Mutating a minibinder against an XdhC/CoxI family protein

The target, an XdhC/CoxI family protein from Alphaproteobacteria: MNYDELNPIHVANGWRESGIECALATVINTWGSSPRPVGSQMVINVNGNFSGSVSGGCIETSVVSEALEVIKFKKSKMLEYNVTNKSAWDVGLTCGGRVNVYLEPIE

The starting 68-residue minibinder: MFERILREVREYLDKAEKSDVSFAEVEAAHNLAIERLSKAARSKEEMEKVHEIVESFNKLLLRIAKNN

The two are predicted to dock like this:
Amino acid sequence: MNYDELNPIHVANGWRESGIECALATVINTWGSSPRPVGSQMVINVNGNFSGSVSGGCIETSVVSEALEVIKFKKSKMLEYNVTNKSAWDVGLTCGGRVNVYLEPIE
Amino acid sequence: MFERILREVREYLDKAEKSDVSFAEVEAAHNLAIERLSKAARSKEEMEKVHEIVESFNKLLLRIAKNN
């Protein structure tokens, strides 16, 4: 399997072809010390499996939870995460910024 | 400024959908378009257009990846 098939877009197509519903998350804005640049993507399927990253570990669990609702209701949504000093302490990360993530269901 | 960027991005999408562009080229264009549009957007209505562009690029990327 070539490295292009590890891209979230290729993974999404594989799940779609297998009849597995999924959602695609795209970083559309960042402020401060966000670990992933604008355009970073993550694909999440109905079983809670995912590929890619939008924050390098900071918010991925929350994004998976939101993606399940996006898949269930088939309605895109904008997510806004604001990583505070207290939140960064709790997870031991260097994420001290704000990130906007757009979640869309994949047909 | 937002409207000019949006027009340029929409023109790119129209052309790319009708041509044999590579996945890598479209992916790079997607990232650049998102950055330019999201930083220029000043209203909820403009952000809704950014979301539309994100969806349009993703549909194109999914199609290119499937055809390969």

The site combined a target helix carrying Ile9, His10 and Asn13 with strands bearing nonpolar Leu24, Ile28 and Met78 alongside Thr26, Gln41, Tyr102 and Glu104. The binder covered it with its second helix (including positions 23 to 39) and third helix (including 51 to 66).

Every structure and binding outcome described here was computed, not measured. Each trial mutated the best binder so far, called the reference; residues not marked as the target's are the binder's.

1. Lys39 to Gln was paired with His51 to Arg. Lys39 had no steady target contact, while His51 lay against target Met78 and Tyr102. Computed binding went down. Arg51 kept both partners, but Glu55 lost its hydrogen bond to target Ser76, and Leu62 left target Ile106. A long, charged side chain may have suited this largely nonpolar patch poorly.

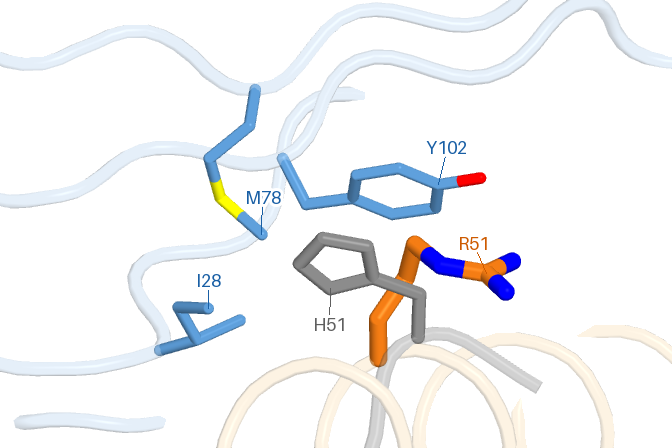
His51 to Arg, with the old side chain gray, the new one orange, and target Ile28, Met78 and Tyr102 blue. In every panel, a dashed line is a polar contact in that particular model; the text follows the consensus of the predictions, so the two can differ.

2. Glu27 to Asp shortened a hydrogen-bond partner of target Asn7, and Ala65 to Phe enlarged a residue touching target His10. Predicted affinity was lower. Phe65 reached target His10 and Asn13, but Asp27 made no lasting contact and the backbone hydrogen bond between Leu62 and target Asn13 disappeared. Either loss could have contributed.

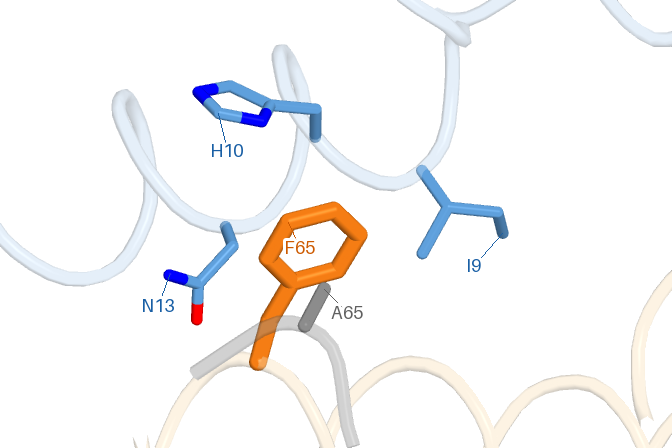
Ala65 to Phe beside target Ile9, His10 and Asn13.

3. Glu27 to Asn altered the same partner of target Asn7, while His30 to Thr replaced a residue that grazed target Gln41. The predicted effect was strongly negative. Asn27 only brushed target Asn7, and Thr30 had no steady partner. Like aspartate, asparagine was probably too short for the hydrogen bond, though that hardly explains so large a drop.

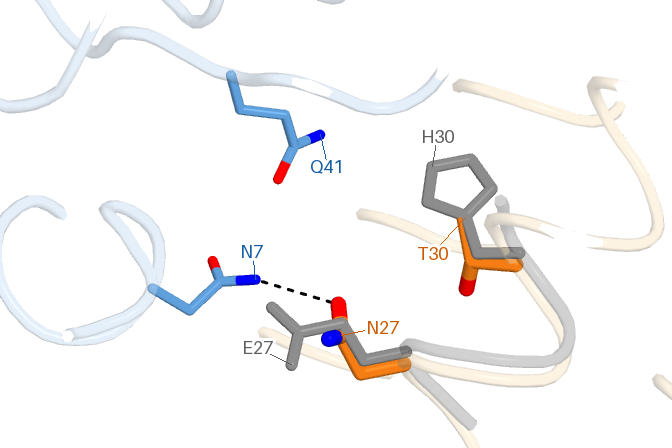
Glu27 to Asn and His30 to Thr, with target Asn7 and Gln41.

4. Phe23 to Leu came with Glu55 to Lys. Phe23 had rested on target Asn7 and Ile9; Glu55 had hydrogen-bonded to target Ser76 and Tyr102, close to the like charge of target Glu104. Computed binding was about unchanged, and the reference stayed. Leu23 shifted to target His10, while Lys55 touched target Tyr102 without either bond. Relief of charge repulsion may have offset the losses.

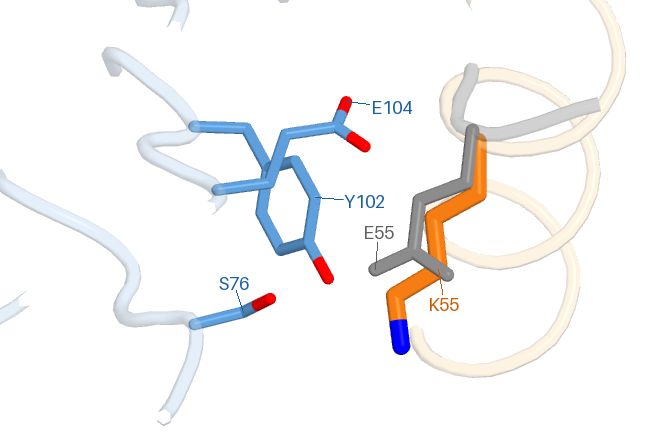
Glu55 to Lys near target Ser76, Tyr102 and Glu104.

5. Glu35 to Phe changed a residue skimming target Val38, and Val54 to His changed one seated on target Thr26 and Tyr102. The variant was predicted to bind far more weakly. It could not be placed reliably on the target, so its contacts were unknown. A histidine ring may have been too bulky for valine's space.

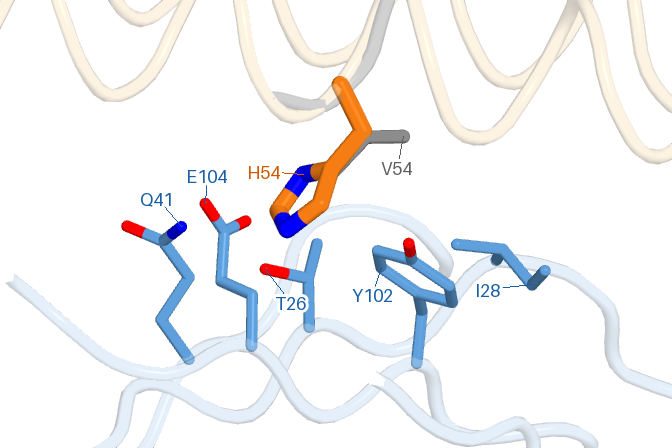
Val54 to His, overlaid on the reference pose, with target Thr26, Ile28, Gln41, Tyr102 and Glu104.

6. Val54 to Gly removed the side chain facing target Thr26 and Tyr102, and Leu61 to Ile reshaped a contact with target Ile9. Predicted affinity was much lower, and no dependable binding arrangement emerged. Glycine could have left a cavity and loosened the helix, although its effect was not isolated.

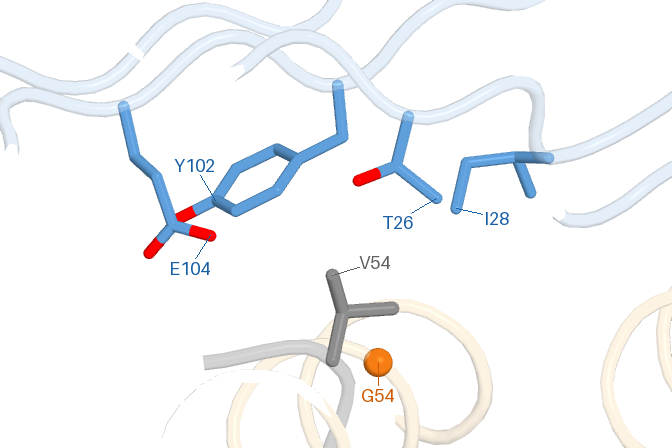
Val54 to Gly, with target Thr26, Ile28, Tyr102 and Glu104.

7. Ser38 to Arg replaced a residue hydrogen-bonded to the backbone of target Ile28, and Ala65 to Val added bulk at target His10. The predicted effect was roughly neutral, and neither was kept. Arg38 instead bonded to target Asn29 and touched target Val38. Val65 reached target Asn13, which lost its backbone bond with Leu62. Gains and losses plausibly balanced.

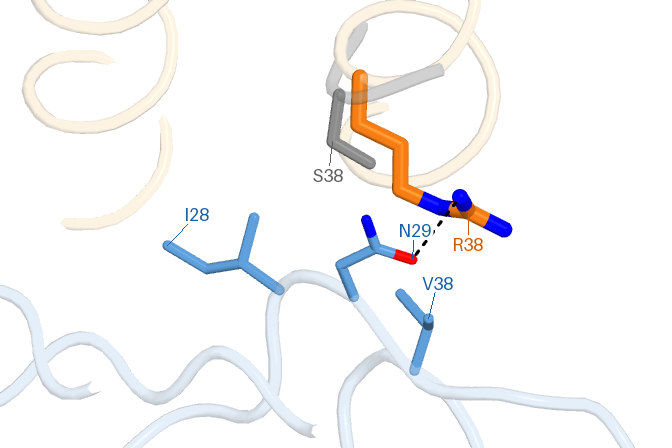
Ser38 to Arg beside target Ile28, Asn29 and Val38.

8. Glu55 to Met and Asn58 to Gln altered a polar cluster. Glu55 had bonded to target Ser76 and Tyr102; Asn58 had bonded to target Gln41 and Glu104 while touching target Leu24. Computed binding went down sharply, leaving no trustworthy model of the complex. Methionine presumably could not replace glutamate's hydrogen bonds, and glutamine's extra carbon may have misplaced the amide.

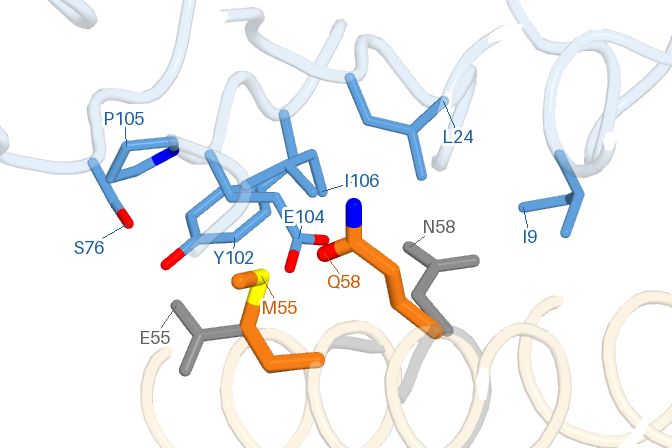
Asn58 to Gln and Glu55 to Met, overlaid on the reference pose, with target residues including Leu24, Ser76, Tyr102 and Glu104.

9. His30 to Leu was combined with Ile34 to Gly. His30 had grazed target Gln41, whereas Ile34 had packed against target Ile28 and Val38. The pair was expected to reduce affinity. Leu30 made only glancing contacts, and Gly34 scarcely reached isoleucine's partners. Lost hydrophobic packing was a likely cause.

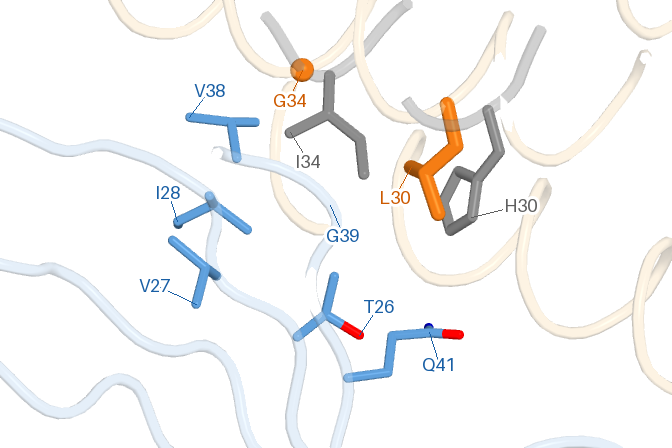
Ile34 to Gly and His30 to Leu, with target residues including Thr26, Ile28, Val38 and Gln41.

10. Ile34 to Val trimmed the residue on target Ile28 and Val38, while Val54 to Glu put a charge against target Thr26 and Tyr102. The predicted effect was large and negative, and the binder's placement became uncertain. Burying a carboxylate near target Glu104 was probably costly, though the smaller residue at 34 may have contributed.

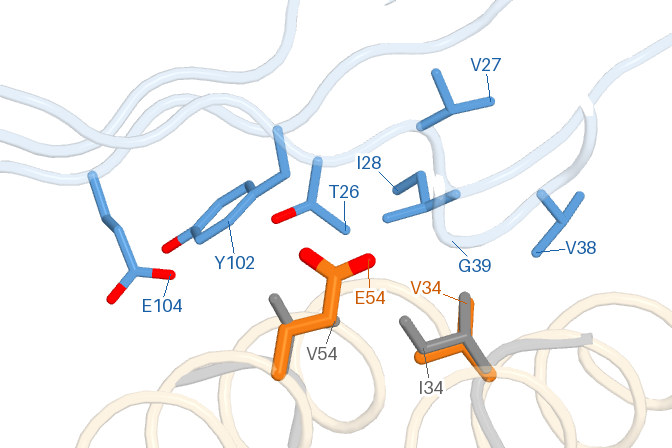
Val54 to Glu and Ile34 to Val, overlaid on the reference pose, with target residues including Thr26, Ile28, Val38, Tyr102 and Glu104.

11. Ile34 to Gly again stripped the side chain from target Ile28 and Val38, now alongside Leu62 to Phe. Leu62 had touched target Ile9 and Ile106, with a backbone bond to target Asn13. Computed binding fell steeply. Phe62 spread onto target Ala12, Asn13 and Leu24 as well, but that bond vanished, Leu61 left target Ile9, and Gly34 offered little. The ring may have disturbed its neighbors despite touching more of the target.

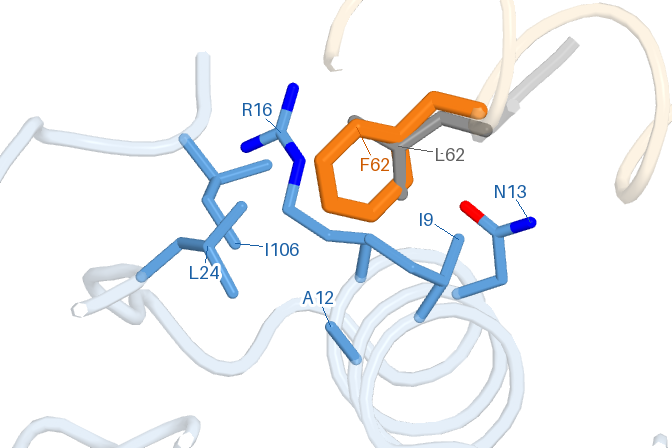
Leu62 to Phe among target Ile9, Ala12, Asn13, Arg16, Leu24 and Ile106.

12. Glu27 to Asp and Glu55 to Asp shortened two acids, the first bonded to target Asn7 and the second to target Ser76 and Tyr102. This design was predicted to bind more weakly. Those bonds were lost, yet Asp55 remained near target Glu104. It apparently kept the repulsion without the reach to compensate.

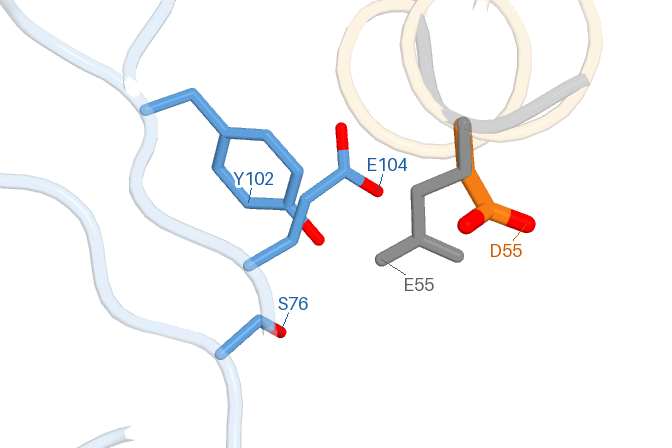
Glu55 to Asp near target Ser76, Tyr102 and Glu104.

13. Ser38 to Thr and Ala65 to Ser modified the residues contacting the target's Ile28 backbone and His10, respectively. Predicted affinity stayed about level, so the reference stood. Thr38 preserved the hydrogen bond and added contact with target Asn29, while Ser65 only skimmed the target helix. The retained hydroxyl probably let threonine stand in for serine.

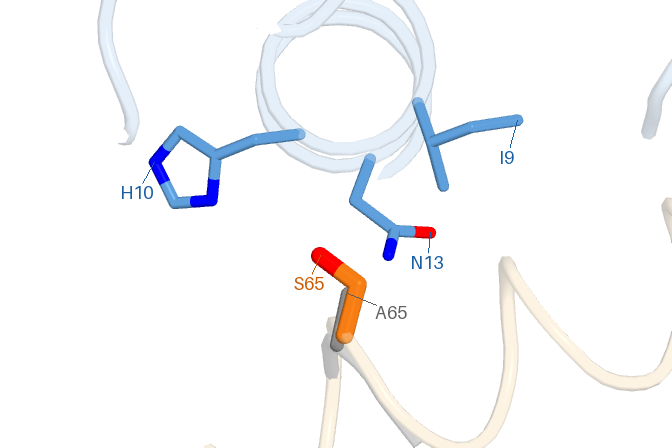
Ala65 to Ser beside target Ile9, His10 and Asn13.

14. His51 to Phe changed the ring on target Met78 and Tyr102, and Ala65 to Asp placed an acid at the contact with target His10. Computed binding went up, and both mutations entered the reference. Phe51 additionally reached target Ile28. Asp65 lay against target Ile9 and His10 and hydrogen-bonded to target His10 and Asn13. Each seemed to match its surroundings, one nonpolar and one polar, but their contributions could not be separated.

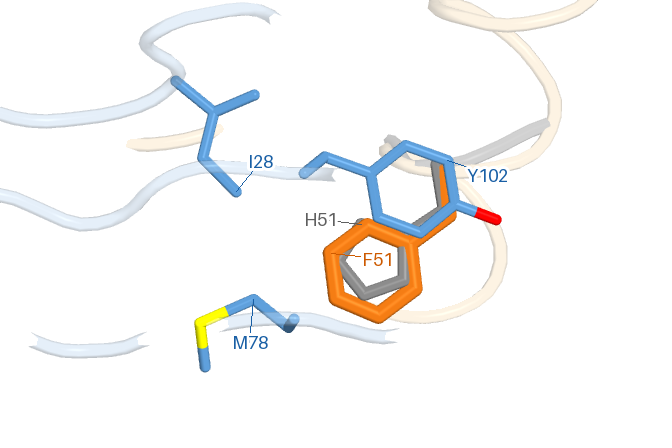
His51 to Phe against target Ile28, Met78 and Tyr102.

15. His30 to Met accompanied Val54 to Thr. In the new reference, His30 lightly touched target Thr26 and Gln41, and Val54 sat on target Thr26 and Tyr102. The variant was predicted to bind more tightly and became the reference. Both positions kept the same partners, so the contacts did not explain the gain. Threonine's valine-like shape may have let it fit where histidine, glycine and glutamate apparently had not.

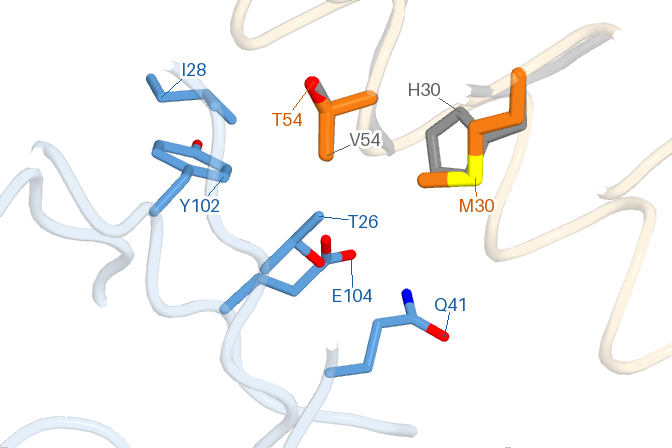
Val54 to Thr and His30 to Met, with target Thr26, Ile28, Gln41, Tyr102 and Glu104.

16. Glu55 to Val replaced the hydrogen-bond partner of target Ser76 and Tyr102, and Leu61 to Phe enlarged a residue on target Ile9. The predicted effect was negative. Phe61 held its contact, but Val55 only grazed the target, and Thr54 lost its packing against target Tyr102. Like aspartate, valine may have been too short at 55, whereas the longer lysine had still reached that tyrosine.

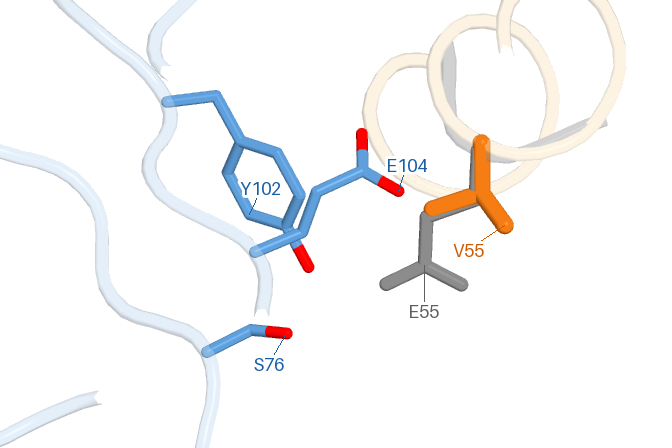
Glu55 to Val near target Ser76, Tyr102 and Glu104.

17. Phe51 to Asn exchanged the ring on target Ile28, Met78 and Tyr102 for a small amide, while Lys66 to Leu changed a residue brushing target Asn13. Predicted affinity was far lower. Leu66 settled against target Asn13, but Asn51 retained only target Tyr102, and Glu55 lost its hydrogen bonds. The ring had probably both covered the nonpolar patch and steadied the neighboring polar contacts.

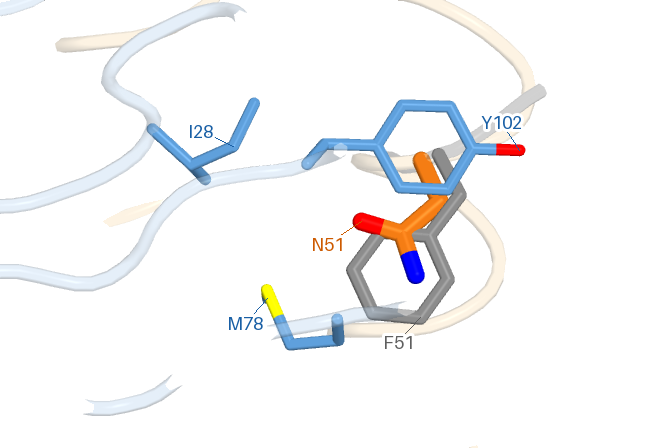
Phe51 to Asn, with target Ile28, Met78 and Tyr102.

The best design came from trial 15 and carried His30 to Met, His51 to Phe, Val54 to Thr and Ala65 to Asp. Its interface was modelled with confidence, and its predicted affinity was far higher than the starting binder's.

Its sequence: MFERILREVREYLDKAEKSDVSFAEVEAAMNLAIERLSKAARSKEEMEKVFEITESFNKLLLRIDKNN

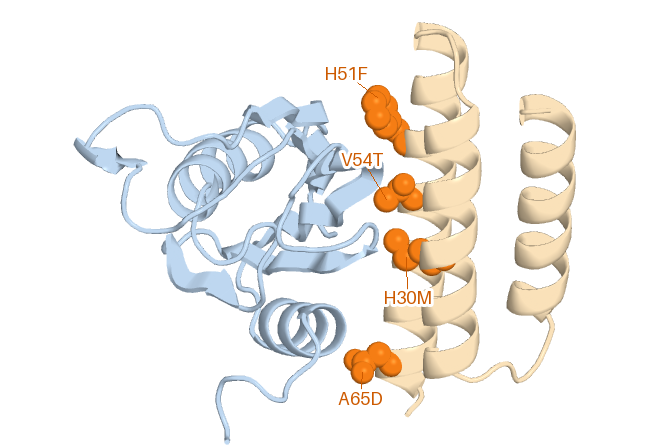
The final complex, with the target pale blue, the binder pale orange, and side chains that differ from the start as orange spheres.

Over the target's strands, the predictions favored a nonpolar aromatic at binder position 51, a substantial aliphatic such as isoleucine at 34, and a compact, branched threonine or valine at 54. Glu55 and Asn58 supplied hydrogen bonds beside this packing. Along the target's helix and adjoining loop, the favored design used hydrophobic Phe23, Leu61 and Leu62 around target Ile9, and aspartate at 65 toward target His10 and Asn13. Position 38 appeared tolerant, and the role of Met30 remained unexplained.

Because mutations came in pairs, the warnings are inferences. The predictions disfavored glycine at 34; glycine, bulk or charge at 54; arginine or a small polar residue at 51; shortening the glutamates at 27 and 55; and disturbing the hydrogen bonds at 55 and 58 together.